# Substitutions in a nanobody against a bacterial plasmid stabilization protein

The target is a bacterial plasmid stabilization system protein: MPQLIWTPAALQDIQRLYRFLAEKDLNSAKRAVATIRHSVNILAHQPQVGRPVEEMDTEFREWPIDFGNSGYIALYHFDGHTAVLLAVRHQSEAGY

The starting nanobody, numbered sequentially along its chain: QVQLVETGGGLVQPGGSLRLSCTASGFTLSTGLMNWVRQAPGKGLEWLSGIIFKFRFTSYADSVKGRFTISRDNAKNTLYLQMNSLQPDDTAVYFCARNEELKFLGIAVDFDYWGQGTQVTVSS

Computed backbone of the complex, before any changes:
Amino acid sequence: MPQLIWTPAALQDIQRLYRFLAEKDLNSAKRAVATIRHSVNILAHQPQVGRPVEEMDTEFREWPIDFGNSGYIALYHFDGHTAVLLAVRHQSEAGY
Amino acid sequence: QVQLVETGGGLVQPGGSLRLSCTASGFTLSTGLMNWVRQAPGKGLEWLSGIIFKFRFTSYADSVKGRFTISRDNAKNTLYLQMNSLQPDDTAVYFCARNEELKFLGIAVDFDYWGQGTQVTVSS
């Protein structure tokens, strides 16, 4: 069965994104985390939907996640068998 | 039997640098996931950095990004954490930790094996 593996870094990114929003609007923070978790679940079943990342090996891919008027980007690795979620950032953040 | 031993802690002045070592036995640093984690006095565990050997992928918590660098020496079977620009808030016990397989463990600091830790104190 295909699975999406969460790394410690990706889990910490979710906590960081939650805390940033929760200080301003707790309901938005909860919805953002739920949206991210729901959206990345597709990678467990269709891991090739993400786009390759320039200047990285071809196994690295990005998956955009819409949220309101903005969004998030999930970085993952897919070797043809296993998808590994490496990072999640807000679209306005620079790099990983 | 897997064993992790941290060394290199000590007292350092603010702005200073230290390099921590984590010597592994019972496995080689070629598989799995290795991490550095710290615990400040009276605080919970804070994940700092990790390396996935298979992907040659490293990552850092925002609190240490740009100041700390994870690396390894396979000949010595040793993981390193180079810590620069240290501040009093970096005072903590530092642990290395390992997962044998790349798997979801439920929380960010839920690892299979831990060292005993090494104390780092940043004070004037």

Every structure and effect on binding described here comes from computation, not experiment.

## Step 1: Positions 102 and 104

What is the expected effect of p.Leu102Trp with p.Phe104Leu?

Result: Binding is expected to diminish.

In the starting nanobody's CDR3 loop, Leu102 rests against target Ile5 and Val84, and Phe104 against target Trp6 and Leu11. The variant cannot be placed reliably, and neither substitution can be blamed alone. The start remains the current lead.

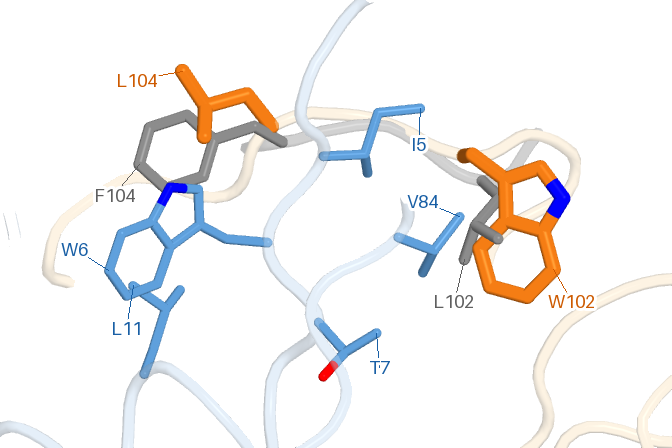
Substitutions p.Leu102Trp and p.Phe104Leu, with old side chains gray, new ones orange, and target residues including Ile5, Trp6, Leu11 and Val84 blue. Throughout, dashed lines are the polar contacts of just the one model drawn; some don't hold up in repeat predictions, and the text doesn't count them.

## Step 2: Positions 104 and 108

How does predicted affinity change with p.Phe104Asp and p.Ala108Pro?

Result: It falls sharply.

A charge replaces the ring beside target Trp6 and Leu11, while proline replaces a CDR3 alanine that grazes target Pro8 and Leu11. Aspartate may suit these nonpolar neighbours poorly, but there is no dependable pose to check.

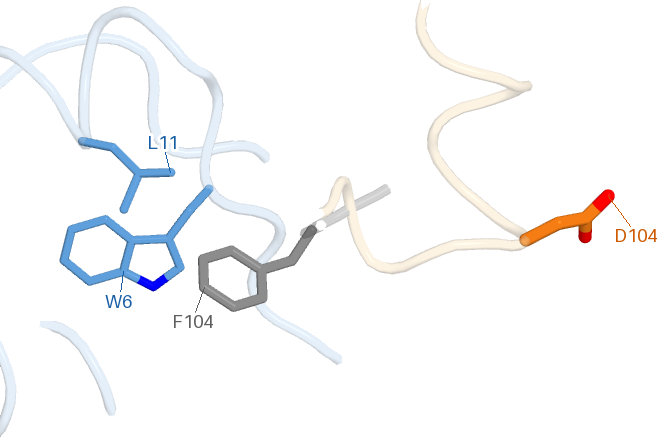
Substitution p.Phe104Asp, overlaid on the earlier pose beside target Trp6 and Leu11.

## Step 3: Position 104

Would p.Phe104Ser make a stronger or weaker candidate?

Result: Weaker, the prediction suggests.

Serine is too small to reproduce the ring's packing against target Trp6 and Leu11. That could explain the loss here, although the variant's placement is uncertain.

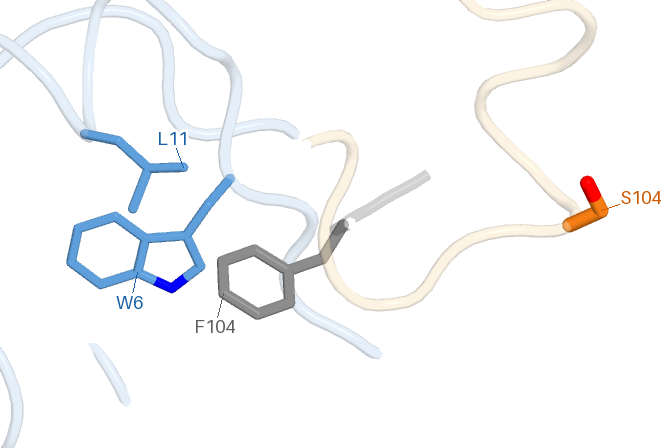
Substitution p.Phe104Ser, overlaid on the earlier pose beside target Trp6 and Leu11.

## Step 4: Position 105

Is the nanobody a worse binder after p.Leu105Thr?

Result: No, it is predicted to bind better.

Neither residue at this CDR3 position keeps a steady hold on the target, and neighbouring Phe104 stops packing against target Trp6, so the contacts do not explain the gain. Thr105 is carried forward.

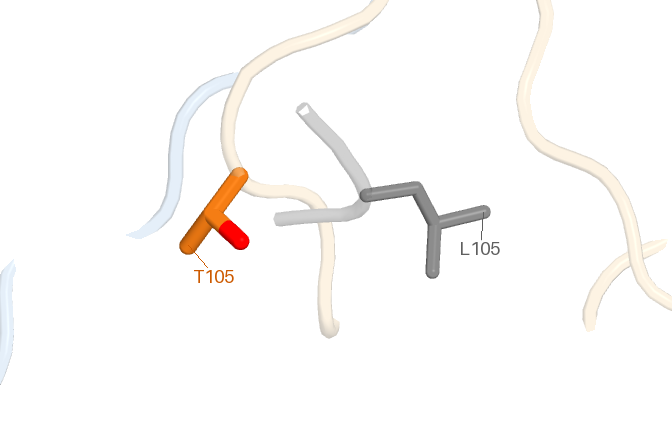
Substitution p.Leu105Thr, with no target residue close enough to draw.

## Step 5: Position 104

Is p.Phe104Asp predicted to strengthen or weaken binding?

Result: It is predicted to weaken it greatly.

Phe104 now only brushes target Ile5. Aspartate makes a backbone hydrogen bond to target Gln3, but the pose shifts, bringing binder Val109 against target Pro8. These contacts apparently cannot offset a poorly accommodated charge.

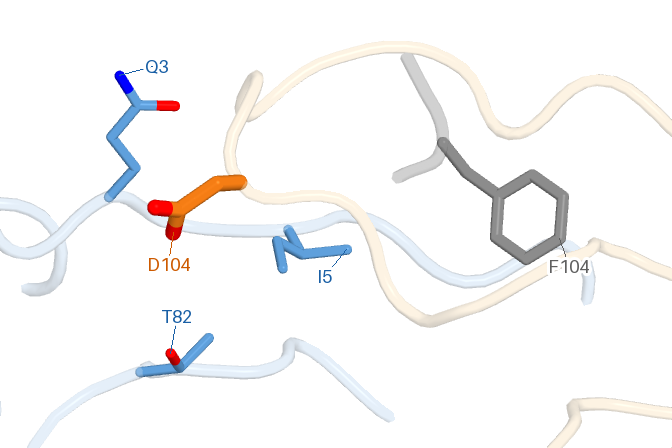
Substitution p.Phe104Asp near target Gln3, Ile5 and Thr82, with the old binder overlaid on the new pose.

## Step 6: Position 104

What does p.Phe104Ser do to binding in the current lead?

Result: It strengthens predicted binding.

A marginal contact with target Ile5 gives way to a hydrogen bond with the backbone of Trp6, in a target strand. The same substitution loses in step 3, probably because phenylalanine has useful packing to give up there. With Thr105 present, that packing is already gone. Ser104 is kept.

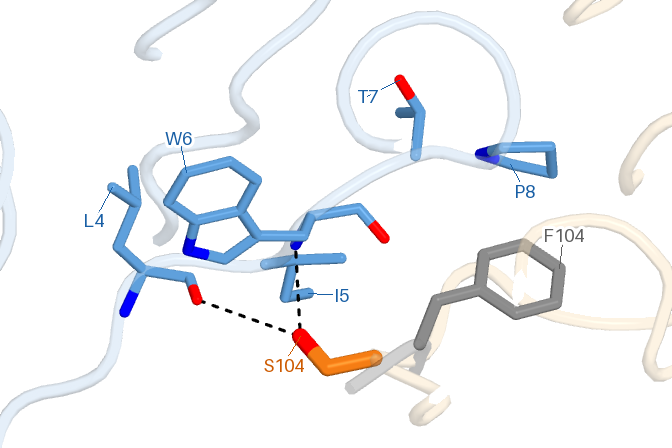
Substitution p.Phe104Ser beside target residues Leu4 through Pro8.

## Step 7: Positions 52 and 108

What should we expect from p.Ile52Leu with p.Ala108Leu?

Result: Binding is expected to diminish greatly.

Ile52 in CDR2 lightly touches target Thr7 and Leu86, while Ala108 sits against target Pro8. Leucine at 108 might crowd the target helix, but the pose is unreliable and either substitution could be responsible.

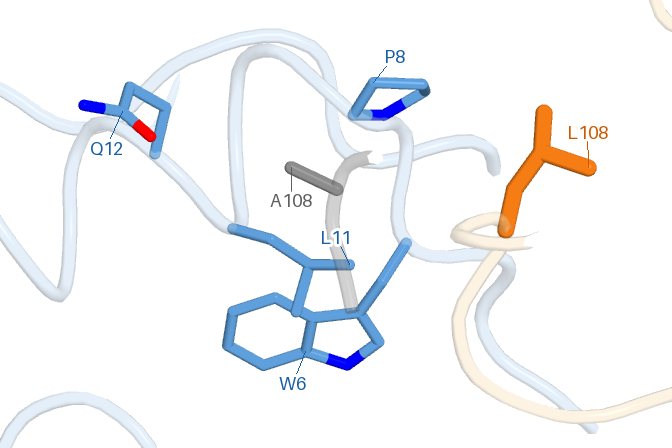
Substitution p.Ala108Leu, overlaid on the earlier pose near target Trp6, Pro8, Leu11 and Gln12.

## Step 8: Positions 104 and 108

What happens to predicted affinity with p.Ser104Pro and p.Ala108Gly?

Result: It drops steeply.

Proline has no hydrogen bond donor and loses the link to target Trp6, merely skimming target Gln3 and Ile5. Glycine removes the methyl group resting on target Pro8. The salt bridge from binder Arg56 to target Asp57 also disappears.

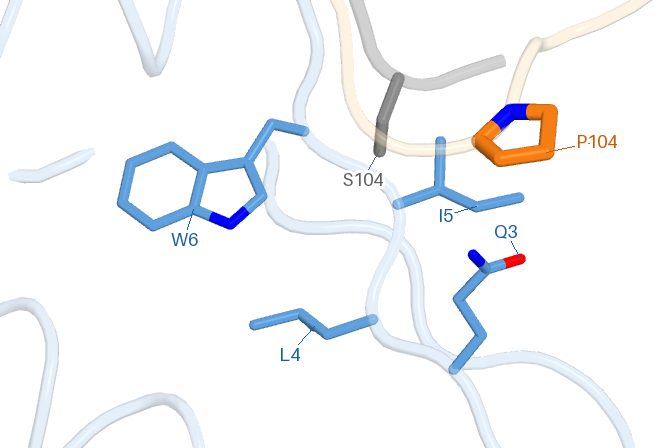
Substitution p.Ser104Pro beside target residues Gln3 through Trp6.

## Step 9: Positions 35 and 55

Would p.Asn35Thr with p.Phe55Leu make a stronger or weaker candidate?

Result: Stronger, according to the prediction.

In CDR1, Thr35 gives up asparagine's faint contact with target Pro8. In CDR2, Leu55 keeps target His77 but not Val84 or Leu86, and binder Trp47 no longer packs against target Pro8. These losses do not explain the improvement, and neither substitution is tested alone. Both join the current lead.

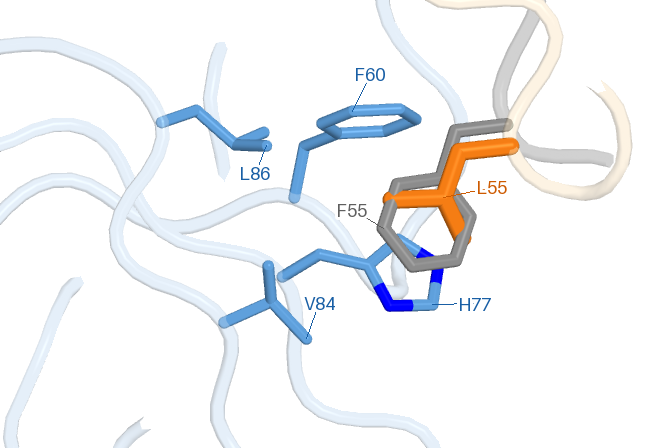
Substitution p.Phe55Leu near target Phe60, His77, Val84 and Leu86.

## Step 10: Position 107

Does p.Ile107Trp make a worse binder than the current lead?

Result: Yes, it is predicted to bind worse.

Both side chains at this CDR3 position only graze target Leu11. The larger ring adds no packing, though the contacts offer no clear cause for the decline.

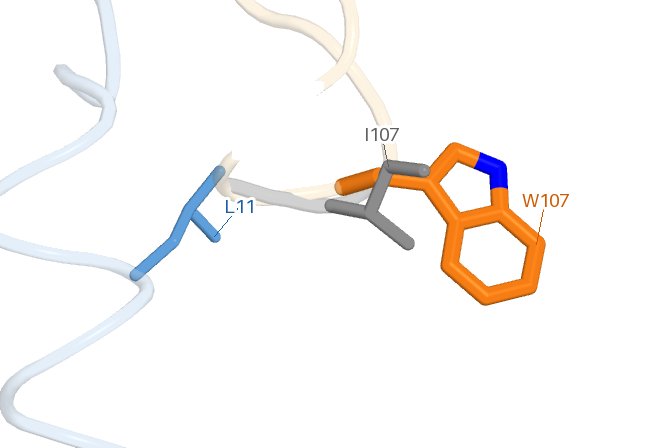
Substitution p.Ile107Trp beside target Leu11.

## Step 11: Positions 102 and 107

Are p.Leu102Val and p.Ile107Glu together predicted to strengthen or weaken binding?

Result: They are predicted to weaken it.

The shorter Val102 keeps target Val84 but loses Ile5, and Glu107 puts a charge near target Leu11. Binder Lys103 picks up target Ile5, while Ser104 switches to a backbone-to-backbone bond with target Trp6 and meets Pro8. Binder Phe57 and Ala108 lose target Phe60 and Pro8, respectively. The rearrangement seems to cost more than it returns.

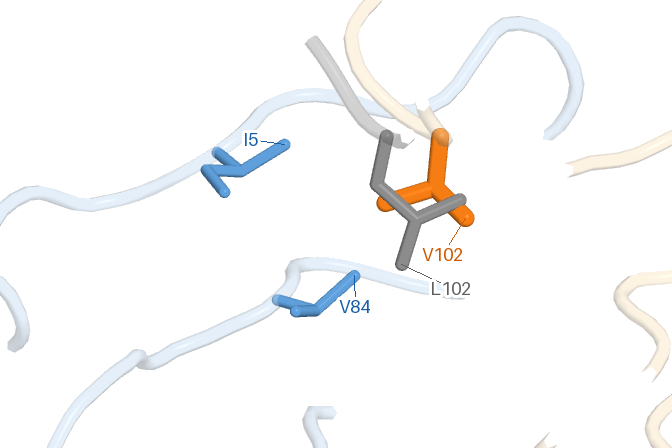
Substitution p.Leu102Val beside target Ile5 and Val84.

## Step 12: Positions 55 and 57

What do p.Leu55Ile and p.Phe57His do to binding?

Result: They severely weaken modelled binding.

In the current lead, Leu55 meets target His77, and Phe57 covers Phe60, Leu75 and Leu86 on the target's strands. Polar histidine may suit that greasy patch poorly, and isoleucine branches differently from leucine. No trustworthy pose emerges to support either explanation.

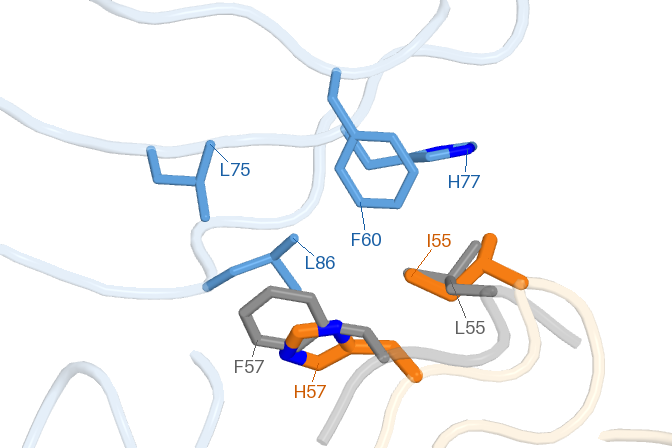
Substitutions p.Leu55Ile and p.Phe57His near target Phe60, Leu75, His77 and Leu86.

## Step 13: Positions 104 and 105

What is the expected effect of p.Ser104Leu with p.Thr105Val?

Result: Binding is expected to be much weaker.

Val105 firms up threonine's slight contact with target Leu11. However, Leu104 loses the hydrogen bond to target Trp6, and binder Ala108 loses target Gln12. Added hydrophobic contact appears to be a poor trade for these.

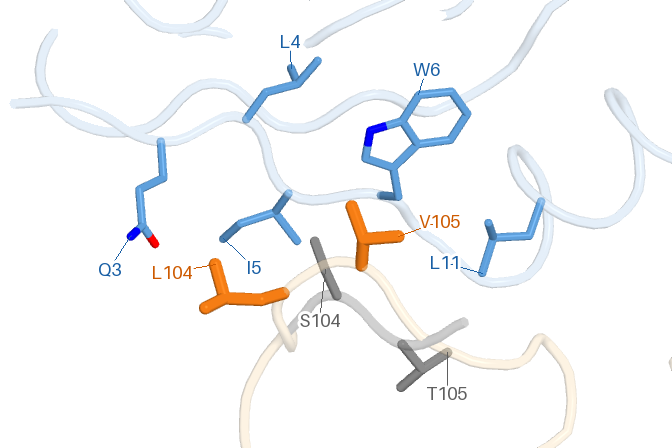
Substitutions p.Ser104Leu and p.Thr105Val near target Ile5, Trp6 and Leu11.

## Step 14: Positions 33 and 55

How does predicted affinity respond to p.Leu33Val with p.Leu55Asn?

Result: It falls a long way.

Valine shortens the CDR1 side chain that reaches target Pro8, and asparagine makes the one against target His77 polar. Both could erode packing, but the variant has no reliable placement.

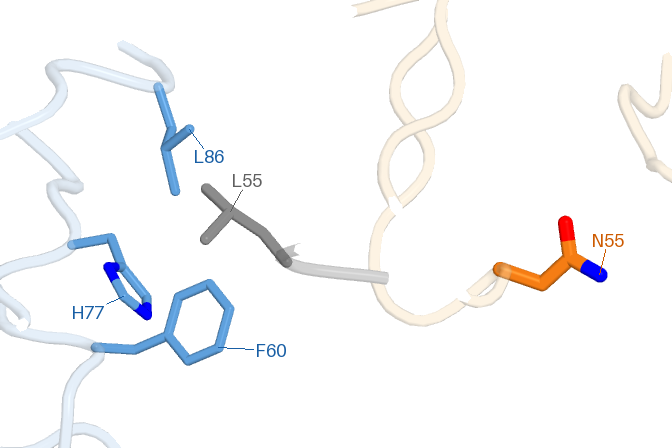
Substitution p.Leu55Asn, overlaid on the earlier pose near target Phe60, His77 and Leu86.

## Step 15: Position 59

Would p.Ser59Ile give a stronger or weaker candidate?

Result: A far weaker one, by prediction.

Ser59 in CDR2 hardly reaches target Ala9. Isoleucine settles against it, and binder Trp47 gains a backbone hydrogen bond to target Gln12. These gains leave the loss unexplained, although the site may have little room for a branched side chain.

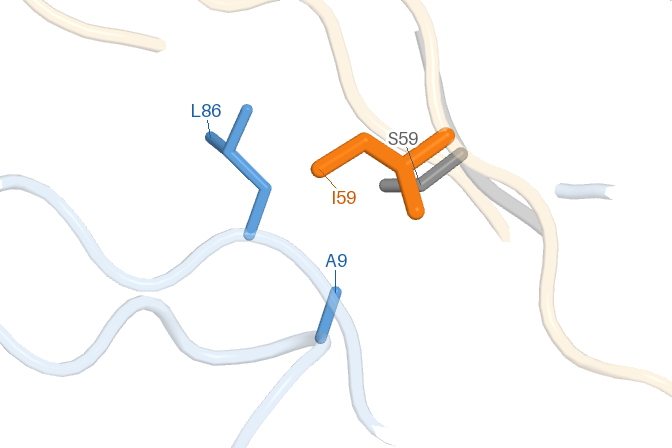
Substitution p.Ser59Ile near target Ala9 and Leu86.

## Step 16: Position 108

Is the nanobody a worse binder after p.Ala108Pro?

Result: No, predicted binding is about the same.

Proline keeps alanine's contacts with target Pro8 and Gln12 and adds Leu11 and Gln15 along the helix. Binder Trp47 regains target Pro8, while Phe57 loses target Phe60. The effects may cancel, and the current lead keeps alanine.

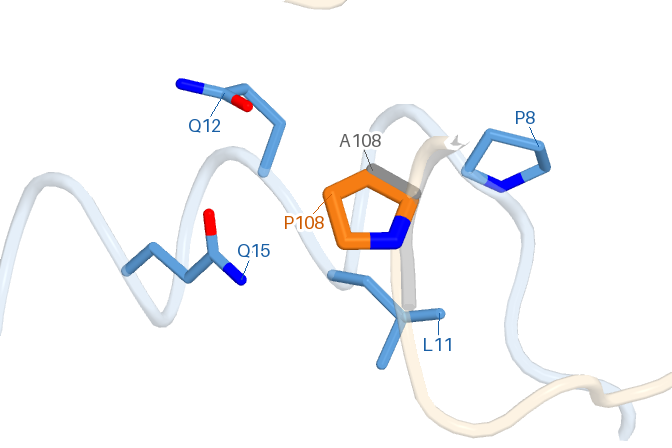
Substitution p.Ala108Pro beside target Pro8, Leu11, Gln12 and Gln15.

## Step 17: Position 33

Is p.Leu33Glu predicted to strengthen or weaken binding?

Result: It is predicted to weaken it.

Leucine lies against target Pro8, whereas glutamate scarcely meets it, plausibly because a carboxylate is a poor partner for that nonpolar ring. Binder Trp47 regains Pro8, but Ala108 loses target Gln12.

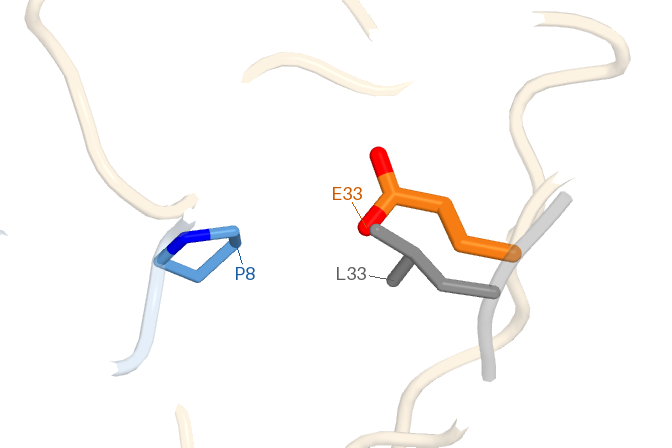
Substitution p.Leu33Glu beside target Pro8.

## Step 18: Positions 104 and 111

What do p.Ser104Val and p.Phe111Gly do to binding?

Result: They greatly weaken computed binding.

Valine lacks serine's hydroxyl and loses the bond to target Trp6. Glycine removes the CDR3 ring that leans on target Pro8, leaving no lasting contact there. Either loss, or both, could matter.

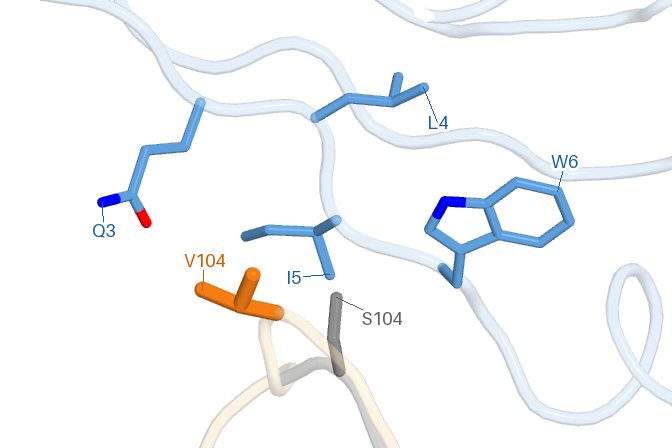
Substitution p.Ser104Val beside target residues Gln3 through Trp6.

## What this target wants

The best design comes from step 9 and is predicted to bind far better than the start, with a confidently modelled interface. It carries p.Asn35Thr, p.Phe55Leu, p.Phe104Ser and p.Leu105Thr.

Its sequence: QVQLVETGGGLVQPGGSLRLSCTASGFTLSTGLMTWVRQAPGKGLEWLSGIIFKLRFTSYADSVKGRFTISRDNAKNTLYLQMNSLQPDDTAVYFCARNEELKSTGIAVDFDYWGQGTQVTVSS

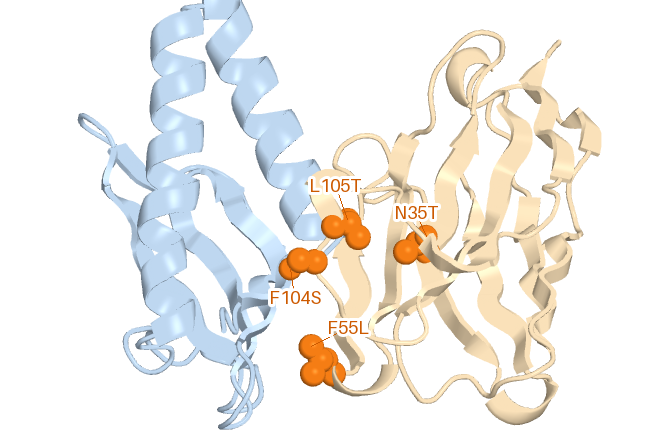
The final complex, with the target pale blue, the binder pale orange and side chains that differ from the start as orange spheres.

The predictions favor hydrophobic side chains over the target's strands: binder Phe57 on Phe60, Leu75 and Leu86, binder Leu55 on His77, and binder Leu102 on Ile5 and Val84. They also favor nonpolar cover for target Pro8 from binder Leu33, Phe111 and a compact residue at 108, where alanine and proline do about equally well.

Among polar residues, they favor Ser104 bonding to the backbone of target Trp6, provided Thr105 accompanies it. The best model also has salt bridges from binder Arg56 and Asp62 to target Asp57 and Arg16, and framework Trp47 against target Ala9 and Gln12, though no step tests these directly.

The predictions disfavor acidic residues at binder positions 33 and 104, isoleucine at 59 and tryptophan at 107. Paired substitutions also caution against polar residues at 55 and 57, or smaller ones at 102 and 111. Extra contact alone does not reliably improve predicted binding.